# Mutating a minibinder against Paenibacillus YukD

The target is YukD, a type VII secretion system (Wss) protein from Paenibacillus, and the binder is a 92-residue miniprotein.

Target sequence: MNYTVVTVIAMPSGKEFDLELPSDLPLQQLSPALLASVGDEIPEEAEPALRLSVSEYGLSWSDIDPGLTLQEAGVVDGMFMRVERV

Starting binder: NLLPPGSVYILFPAVPSKKFRGERPEFLKEYAKLSEEQREDFREVAYLVYEGEDPKEEVEKFIEKNKNDPEAVELVKKYLDLAERIAEDEAQ

Co-folded model of the target and the binder:
Amino acid sequence: MNYTVVTVIAMPSGKEFDLELPSDLPLQQLSPALLASVGDEIPEEAEPALRLSVSEYGLSWSDIDPGLTLQEAGVVDGMFMRVERV
Amino acid sequence: NLLPPGSVYILFPAVPSKKFRGERPEFLKEYAKLSEEQREDFREVAYLVYEGEDPKEEVEKFIEKNKNDPEAVELVKKYLDLAERIAEDEAQ
């Protein structure tokens, strides 16, 4: 299986989106689809730059390299991810 | 699949507050246990809900196809209940 289900928090709005994300692709490669899913904007770039952090319970956050996959970053089903376009 | 490989799939409409934080993560963990075929079928229901369309026909198809899997049947019912409560909260 190649998907992880996560709650994505779009920053700075704080809106929460419950999404199924490909877990074996680099997060930077997902950036246009991810931004389209959590916002109204059509990305200008093929891979808009992102700032990403993850949390197991929504309390303590660790930044992650967008060059990693969700699998490589150790993100499991039910975790939280904050996403901000830079 | 309704979308190309590598697509992002939306399960619930946007939640503008931290509401339902206990229920949504637990739902996600249960959803993750579905087979790929079950998730493909479930995504049809979720898409209609996300678009504001009536999911009744697709829900009935899902239940009939999965009648021998009571956990999957319960999950689609939990989904509809939670999605309805999220939508009602947003309307206030």

All structures and binding changes described here are a computational model's predictions, not observations.

The binder lays a strand alongside one of the target's, with backbone hydrogen bonds from binder Tyr9, Leu11 and Val15 to target Glu20, Asp18 and Glu16. Binder Val8 rests on a hydrophobic patch of target Leu19, Leu21 and Ala33. The binder's first helix covers target Val5, Gly78 and Phe80, and binder Arg21, Arg24, Arg39 and Arg43 form salt bridges with the target strand's acidic side chains.

Each variant mutates the incumbent, the best binder so far, and is compared with it.

## S7G, V15E, K19A and D81S

With these mutations, predicted binding is much weaker, and no reliable pose emerges. Binder Val15 hydrogen-bonds through its backbone to target Glu16, Ser7 only grazes the target, and Lys19 and Asp81 make no steady contact. Glycine might loosen the loop before the binder's strand, but no single mutation can be blamed.

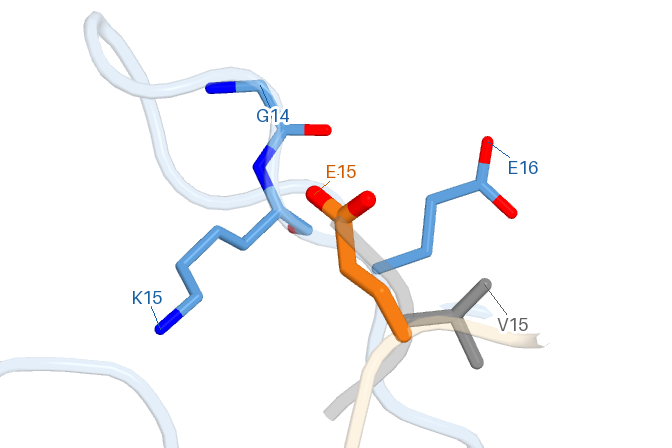
V15E near target Gly14, Lys15 and Glu16, with the old side chain gray, the new one orange and target residues blue. Only one of the repeated predictions is pictured each time, with dashes for its possible hydrogen bonds; the text follows the consensus of the predictions, so the two can differ.

## N66R

N66R gives stronger predicted binding and becomes the incumbent. Neither side chain at this site in the binder's third helix steadily touches the target, and binder Arg24 even loses its packing against target Asp18. The contacts do not explain the gain, though added positive charge may suit an acidic target.

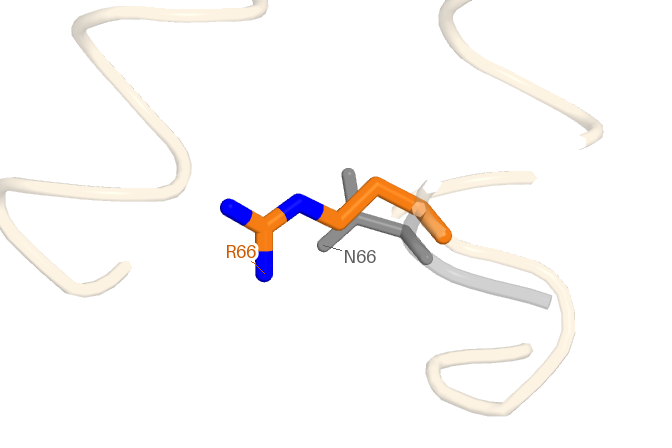
N66R, with no target residue close enough to draw.

## V8L, A14L, V15I and R39A

Predicted binding becomes much weaker, without a dependable pose. R39A removes a salt bridge to target Glu20. The other mutations enlarge binder side chains at the hydrophobic patch (Val8), against target Phe17 (Ala14) and beside target Glu16 (Val15). Lost charge pairing, crowding or both could be responsible.

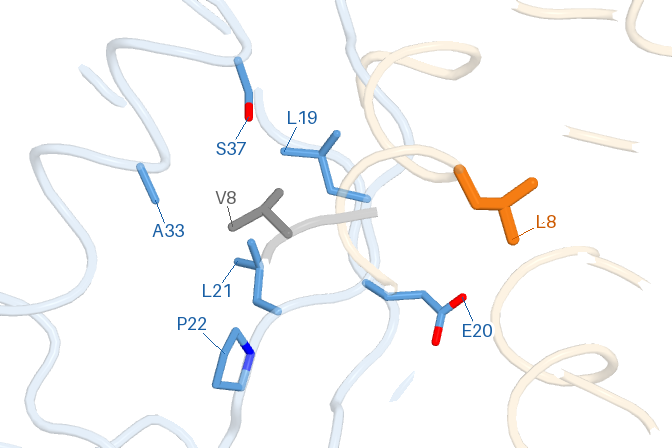
V8L laid onto the earlier pose, near target Leu19, Leu21 and Ala33.

## L11H, F12N, V15R and L28K

This variant has much weaker predicted binding and cannot be placed with confidence. All four mutations make hydrophobic binder residues polar or charged. Leu11 and Phe12 lie against target Asp18, Val15 pairs with target Glu16, and Leu28 covers target Val5, Val6, Asp18 and Gly78. Burying polar groups costs them their water, which may be the penalty here.

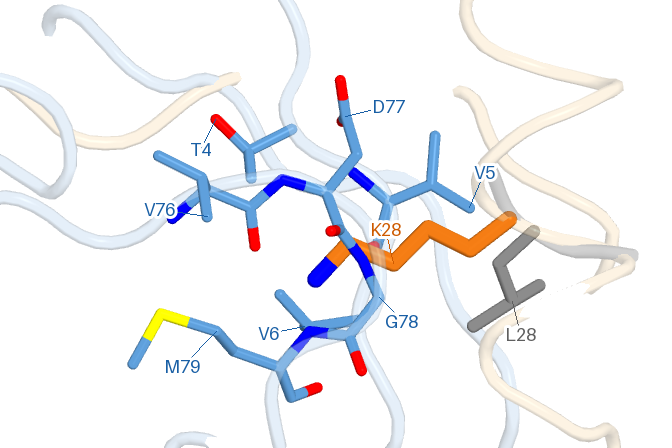
L28K laid onto the earlier pose, near target Val5, Val6 and Gly78.

## L3M, V8I, A14T and L28A

Together these make predicted binding stronger, and the variant takes over as incumbent. Binder Ile8 keeps valine's contacts and reaches target Leu34, plausibly filling the patch better. Thr14, a strand-friendly residue, adds target Lys15 to the Phe17 contact. Binder Met3 trades target Leu30 and Ala33 for Gln29. The small Ala28 retains only target Val5, while binder Pro25 now meets target Gly78. The credit cannot be divided among them.

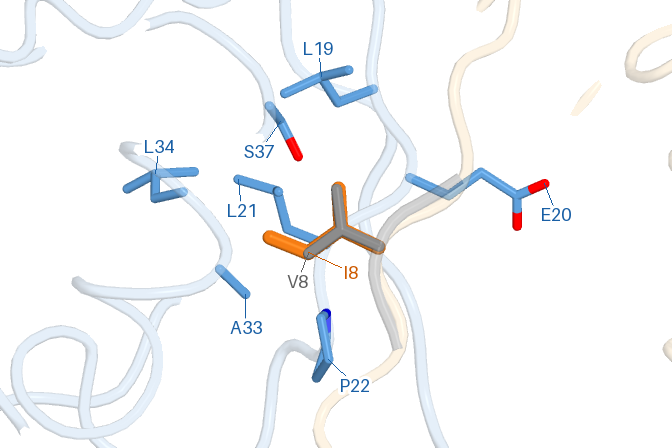
V8I among target Leu19, Leu21, Ala33 and Leu34.

## I8N, Y9F, I10L and A32K

The result is much weaker predicted binding, with no trustworthy pose. I8N puts a polar amide at the hydrophobic patch, a plausible cost. Y9F also removes a hydroxyl near target Tyr3 and Glu20, I10L reshapes a contact with target Leu19, and A32K adds bulk and charge beside target Asp77.

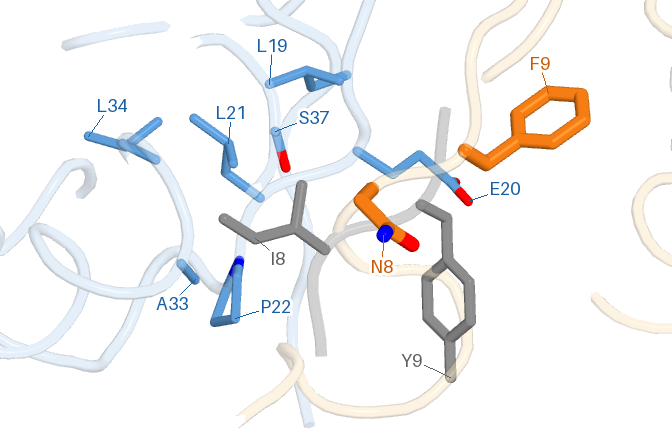
I8N and Y9F, with target Leu19, Glu20, Leu21, Ala33 and Leu34.

## S7W, F12R, A28L and K29G

Predicted binding is much weaker here, and the pose is uncertain. Tryptophan may not fit where binder Ser7 skims target Tyr3, Glu20 and Pro22. F12R removes a ring lying against target Asp18, and glycine may destabilize the binder's first helix near target Asp77. A28L merely restores the original leucine over target Val5.

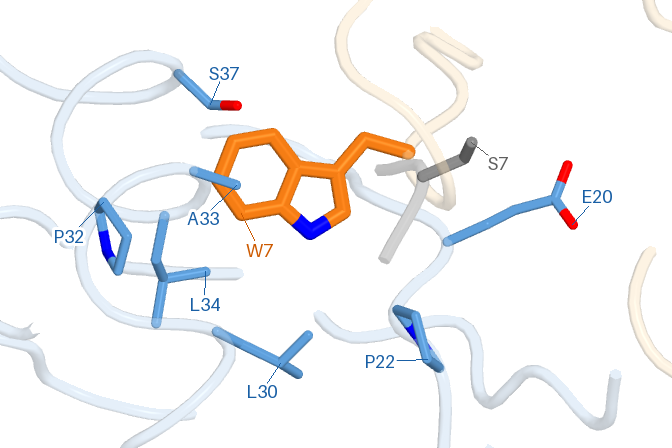
S7W laid onto the earlier pose, near target Glu20, Pro22 and Ala33.

## E51F

E51F leaves predicted binding weaker. Neither residue at this position in the binder's second helix steadily contacts the target. Elsewhere, binder Leu11 gains packing on target Val5 and Phe12 a backbone hydrogen bond to target Asp18, while Thr14 loses target Lys15. These mixed shifts do not account for the decline.

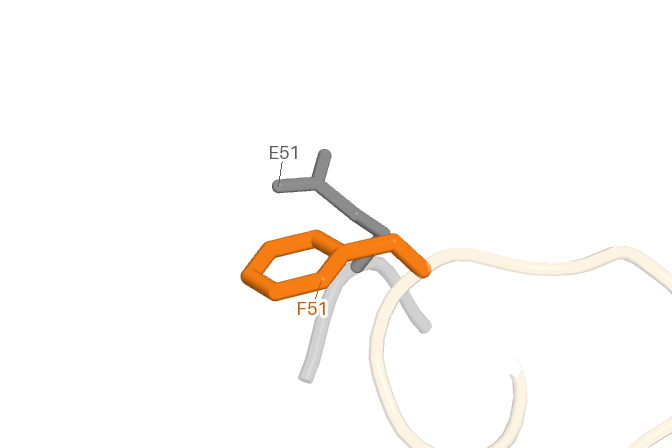
E51F, with no target residue near enough to show.

## S7V, V15T, K19S and R24E

This combination yields much weaker predicted binding and no convincing pose. Binder Arg24 forms salt bridges with target Glu16 and Asp18, so a glutamate there should turn attraction into repulsion. That is the likeliest cause, although the three loop mutations, including one at the backbone partner of target Glu16, could contribute.

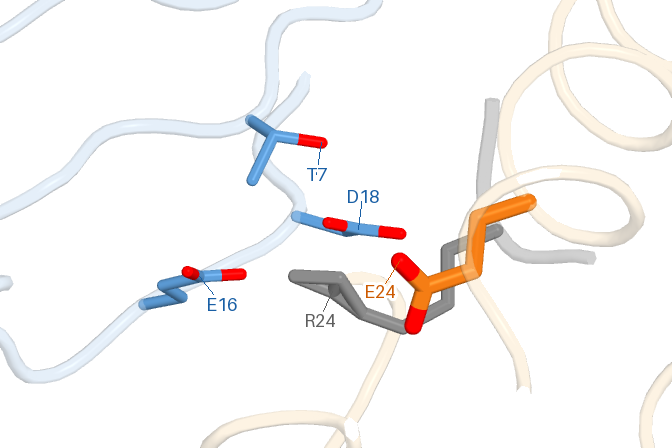
R24E beside target Thr7, Glu16 and Asp18.

## S17P

Predicted binding is essentially unchanged, so the incumbent stays. Binder Ser17 brushes target Gly14 and Glu16, whereas proline settles against Gly14. Binder Phe12 and Thr14 gain backbone hydrogen bonds to target Asp18 and Glu16, and Leu11 reaches target Val5. Extra contacts need not bring a gain.

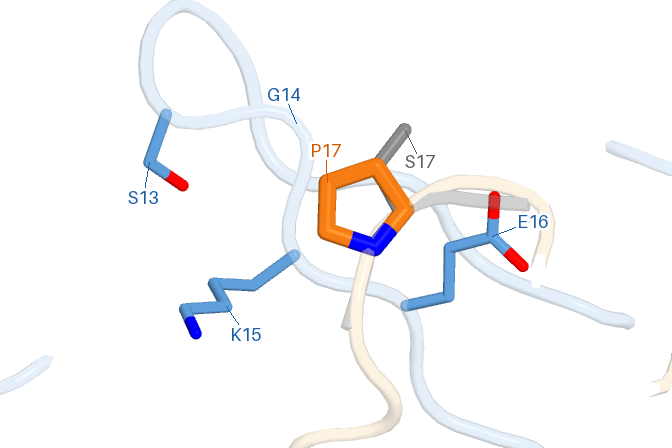
S17P near target Ser13, Gly14, Lys15 and Glu16.

## P5N and S17P

The pair produces stronger predicted binding, and both mutations are carried forward. Binder Pro17 again rests on target Gly14, while Asn5 gives up proline's faint touch on target Met1. Since S17P alone is neutral, the gain seems to need P5N, by itself or in combination. The contacts do not show why.

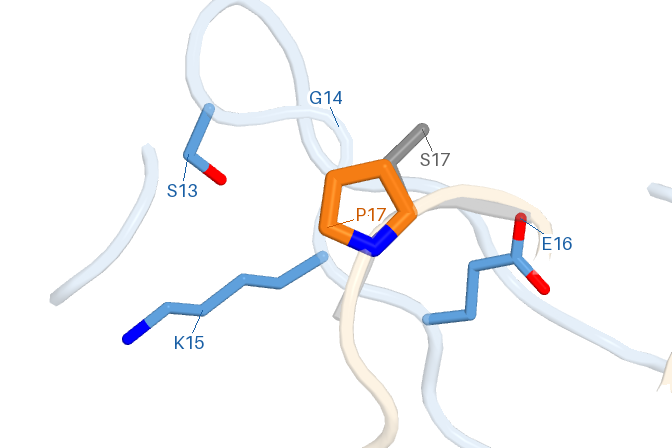
S17P in the double mutant, beside target Gly14, Lys15 and Glu16.

## P13S, V15E, K18G and P25V

Predicted binding is stronger with this set, which becomes the incumbent. Binder Glu15 forms a salt bridge with target Lys15 in place of valine's backbone bond to Glu16. Ser13 contacts target Phe17, which proline did not, and may let the strand pair more regularly: binder Phe12 and Thr14 gain backbone bonds to target Asp18 and Glu16.

Binder Gly18 loses lysine's hydrogen bond to target Glu16, and Val25 keeps target Phe80 but not Gly78. Thr14 stops packing on target Lys15 and Phe17, and binder Pro16 replaces Pro17 against target Gly14. V15E also appears in the much weaker first variant, so its effect there may be masked by its companions or depend on them.

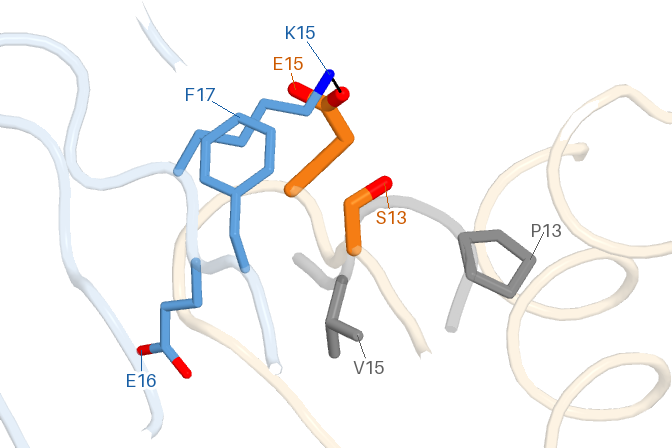
V15E and P13S near target Lys15, Glu16 and Phe17, with the old binder laid onto the new pose.

## I8L, Y9E, S13E and K29N

These mutations make predicted binding much weaker. Binder Leu8 keeps the hydrophobic patch and adds a hydrogen bond to target Ser37, Glu13 gains a salt bridge to target Lys15, and Asn29 still grazes target Asp77. However, Glu9 keeps only tyrosine's backbone bond, losing its packing on target Tyr3 and Glu20 and placing like charges together. That may outweigh the gains, as may binder Pro16 and Val25 losing their contacts.

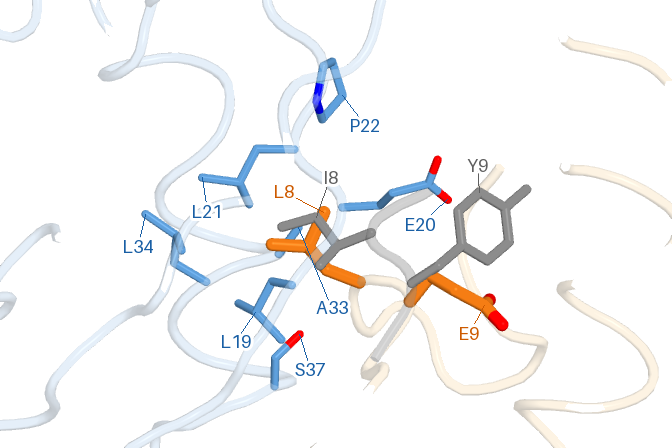
I8L and Y9E, with target Leu19, Glu20, Leu21 and Ser37.

## I8L, Y9R, R24N and R39Q

Much weaker predicted binding follows, with no reliable pose. Neutral amides cannot replace the salt bridges from binder Arg24 to target Glu16 and Asp18, or from Arg39 to Glu20. Arginine at binder position 9 might pair with target Glu20, but it sacrifices the aromatic ring, and I8L alters the shape presented to the hydrophobic patch.

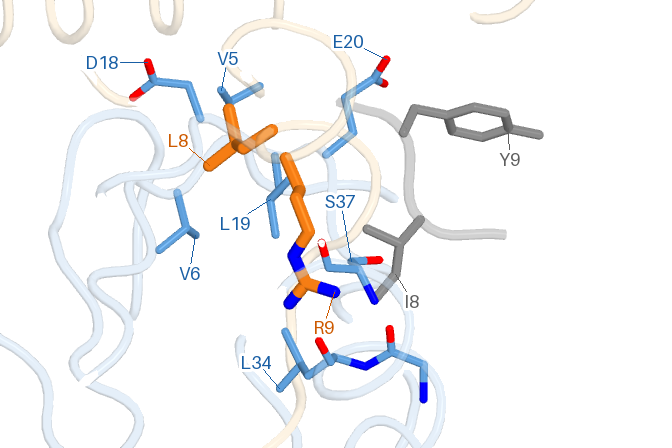
I8L and Y9R laid onto the earlier pose, near target Leu19, Glu20 and Ala33.

## N1S, I8V, E26A and E37S

Predicted binding stays about the same, and the incumbent is kept. Binder Val8 loses target Leu34 but holds Leu19, Leu21 and Ala33, suggesting that isoleucine's extra reach is not essential. Ser1 drops a marginal contact with target Ala36 and Ser37, and binder positions 26 and 37 remain without steady contacts.

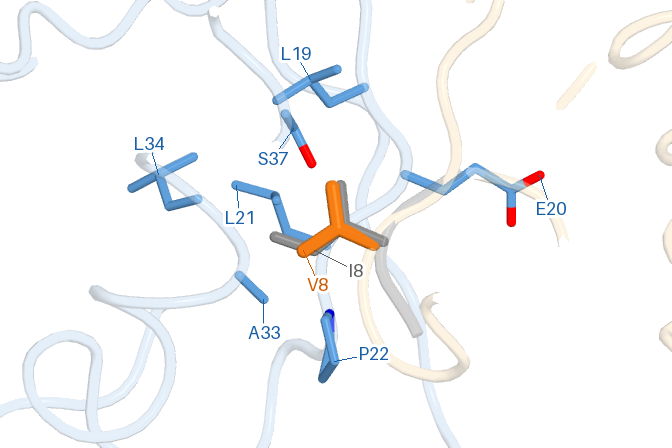
I8V among target Leu19, Leu21, Ala33 and Leu34.

## T14Y

With T14Y, predicted binding is weaker. Tyrosine preserves the backbone bond to target Glu16, but its ring finds no steady partner, and the only addition is binder Leu11 touching target Val5. The contacts leave the loss unexplained; the position may prefer a compact side chain.

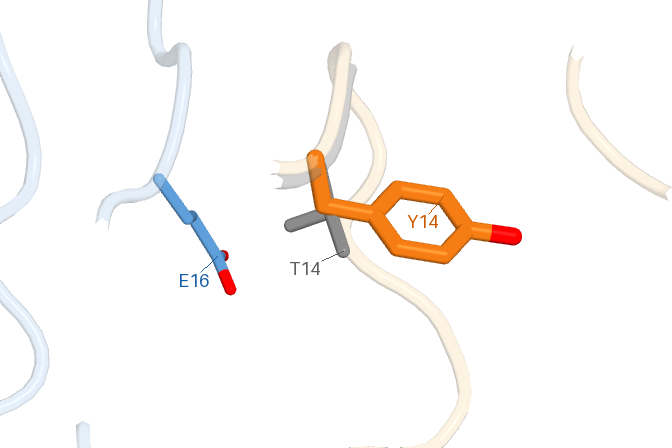
T14Y beside target Glu16.

## What YukD wants from a binder

The best design carries L3M, P5N, V8I, P13S, A14T, V15E, S17P, K18G, P25V, L28A and N66R. Its predicted binding is much stronger than the starting design's, and its interface is modelled with confidence.

Final binder: NLMPNGSIYILFSTEPPGKFRGERVEFAKEYAKLSEEQREDFREVAYLVYEGEDPKEEVEKFIEKRKNDPEAVELVKKYLDLAERIAEDEAQ

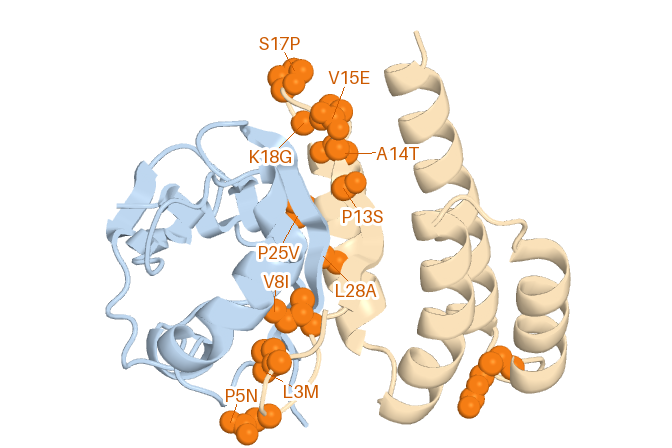
The final complex, with the target pale blue, the binder pale orange and side chains that differ from the start as orange spheres.

The predictions favor a binder strand whose residues 9, 11, 12 and 14 pair through their backbones with target Glu20, Asp18 and Glu16. Isoleucine or valine at binder position 8 suits the hydrophobic patch, with Ile10 on target Leu19 and aromatic Tyr9 against target Tyr3 and Glu20. Threonine fares better than tyrosine at position 14.

Charges in the favored design complement the target's: binder Arg21 and Arg24 meet Glu16, Arg24 also meets Asp18, Arg39 and Arg43 meet Glu20, and binder Glu15 meets Lys15. From the binder's first helix, compact Val25, Ala28 and Ala32 cover target Phe80, Val5 and Asp77, while Tyr31 hydrogen-bonds to Glu20.

The predictions disfavor removing Arg24 or Arg39, replacing Tyr9, or making binder positions 8, 11 and 12 polar. Because these changes always come in groups, they are cautions rather than isolated effects.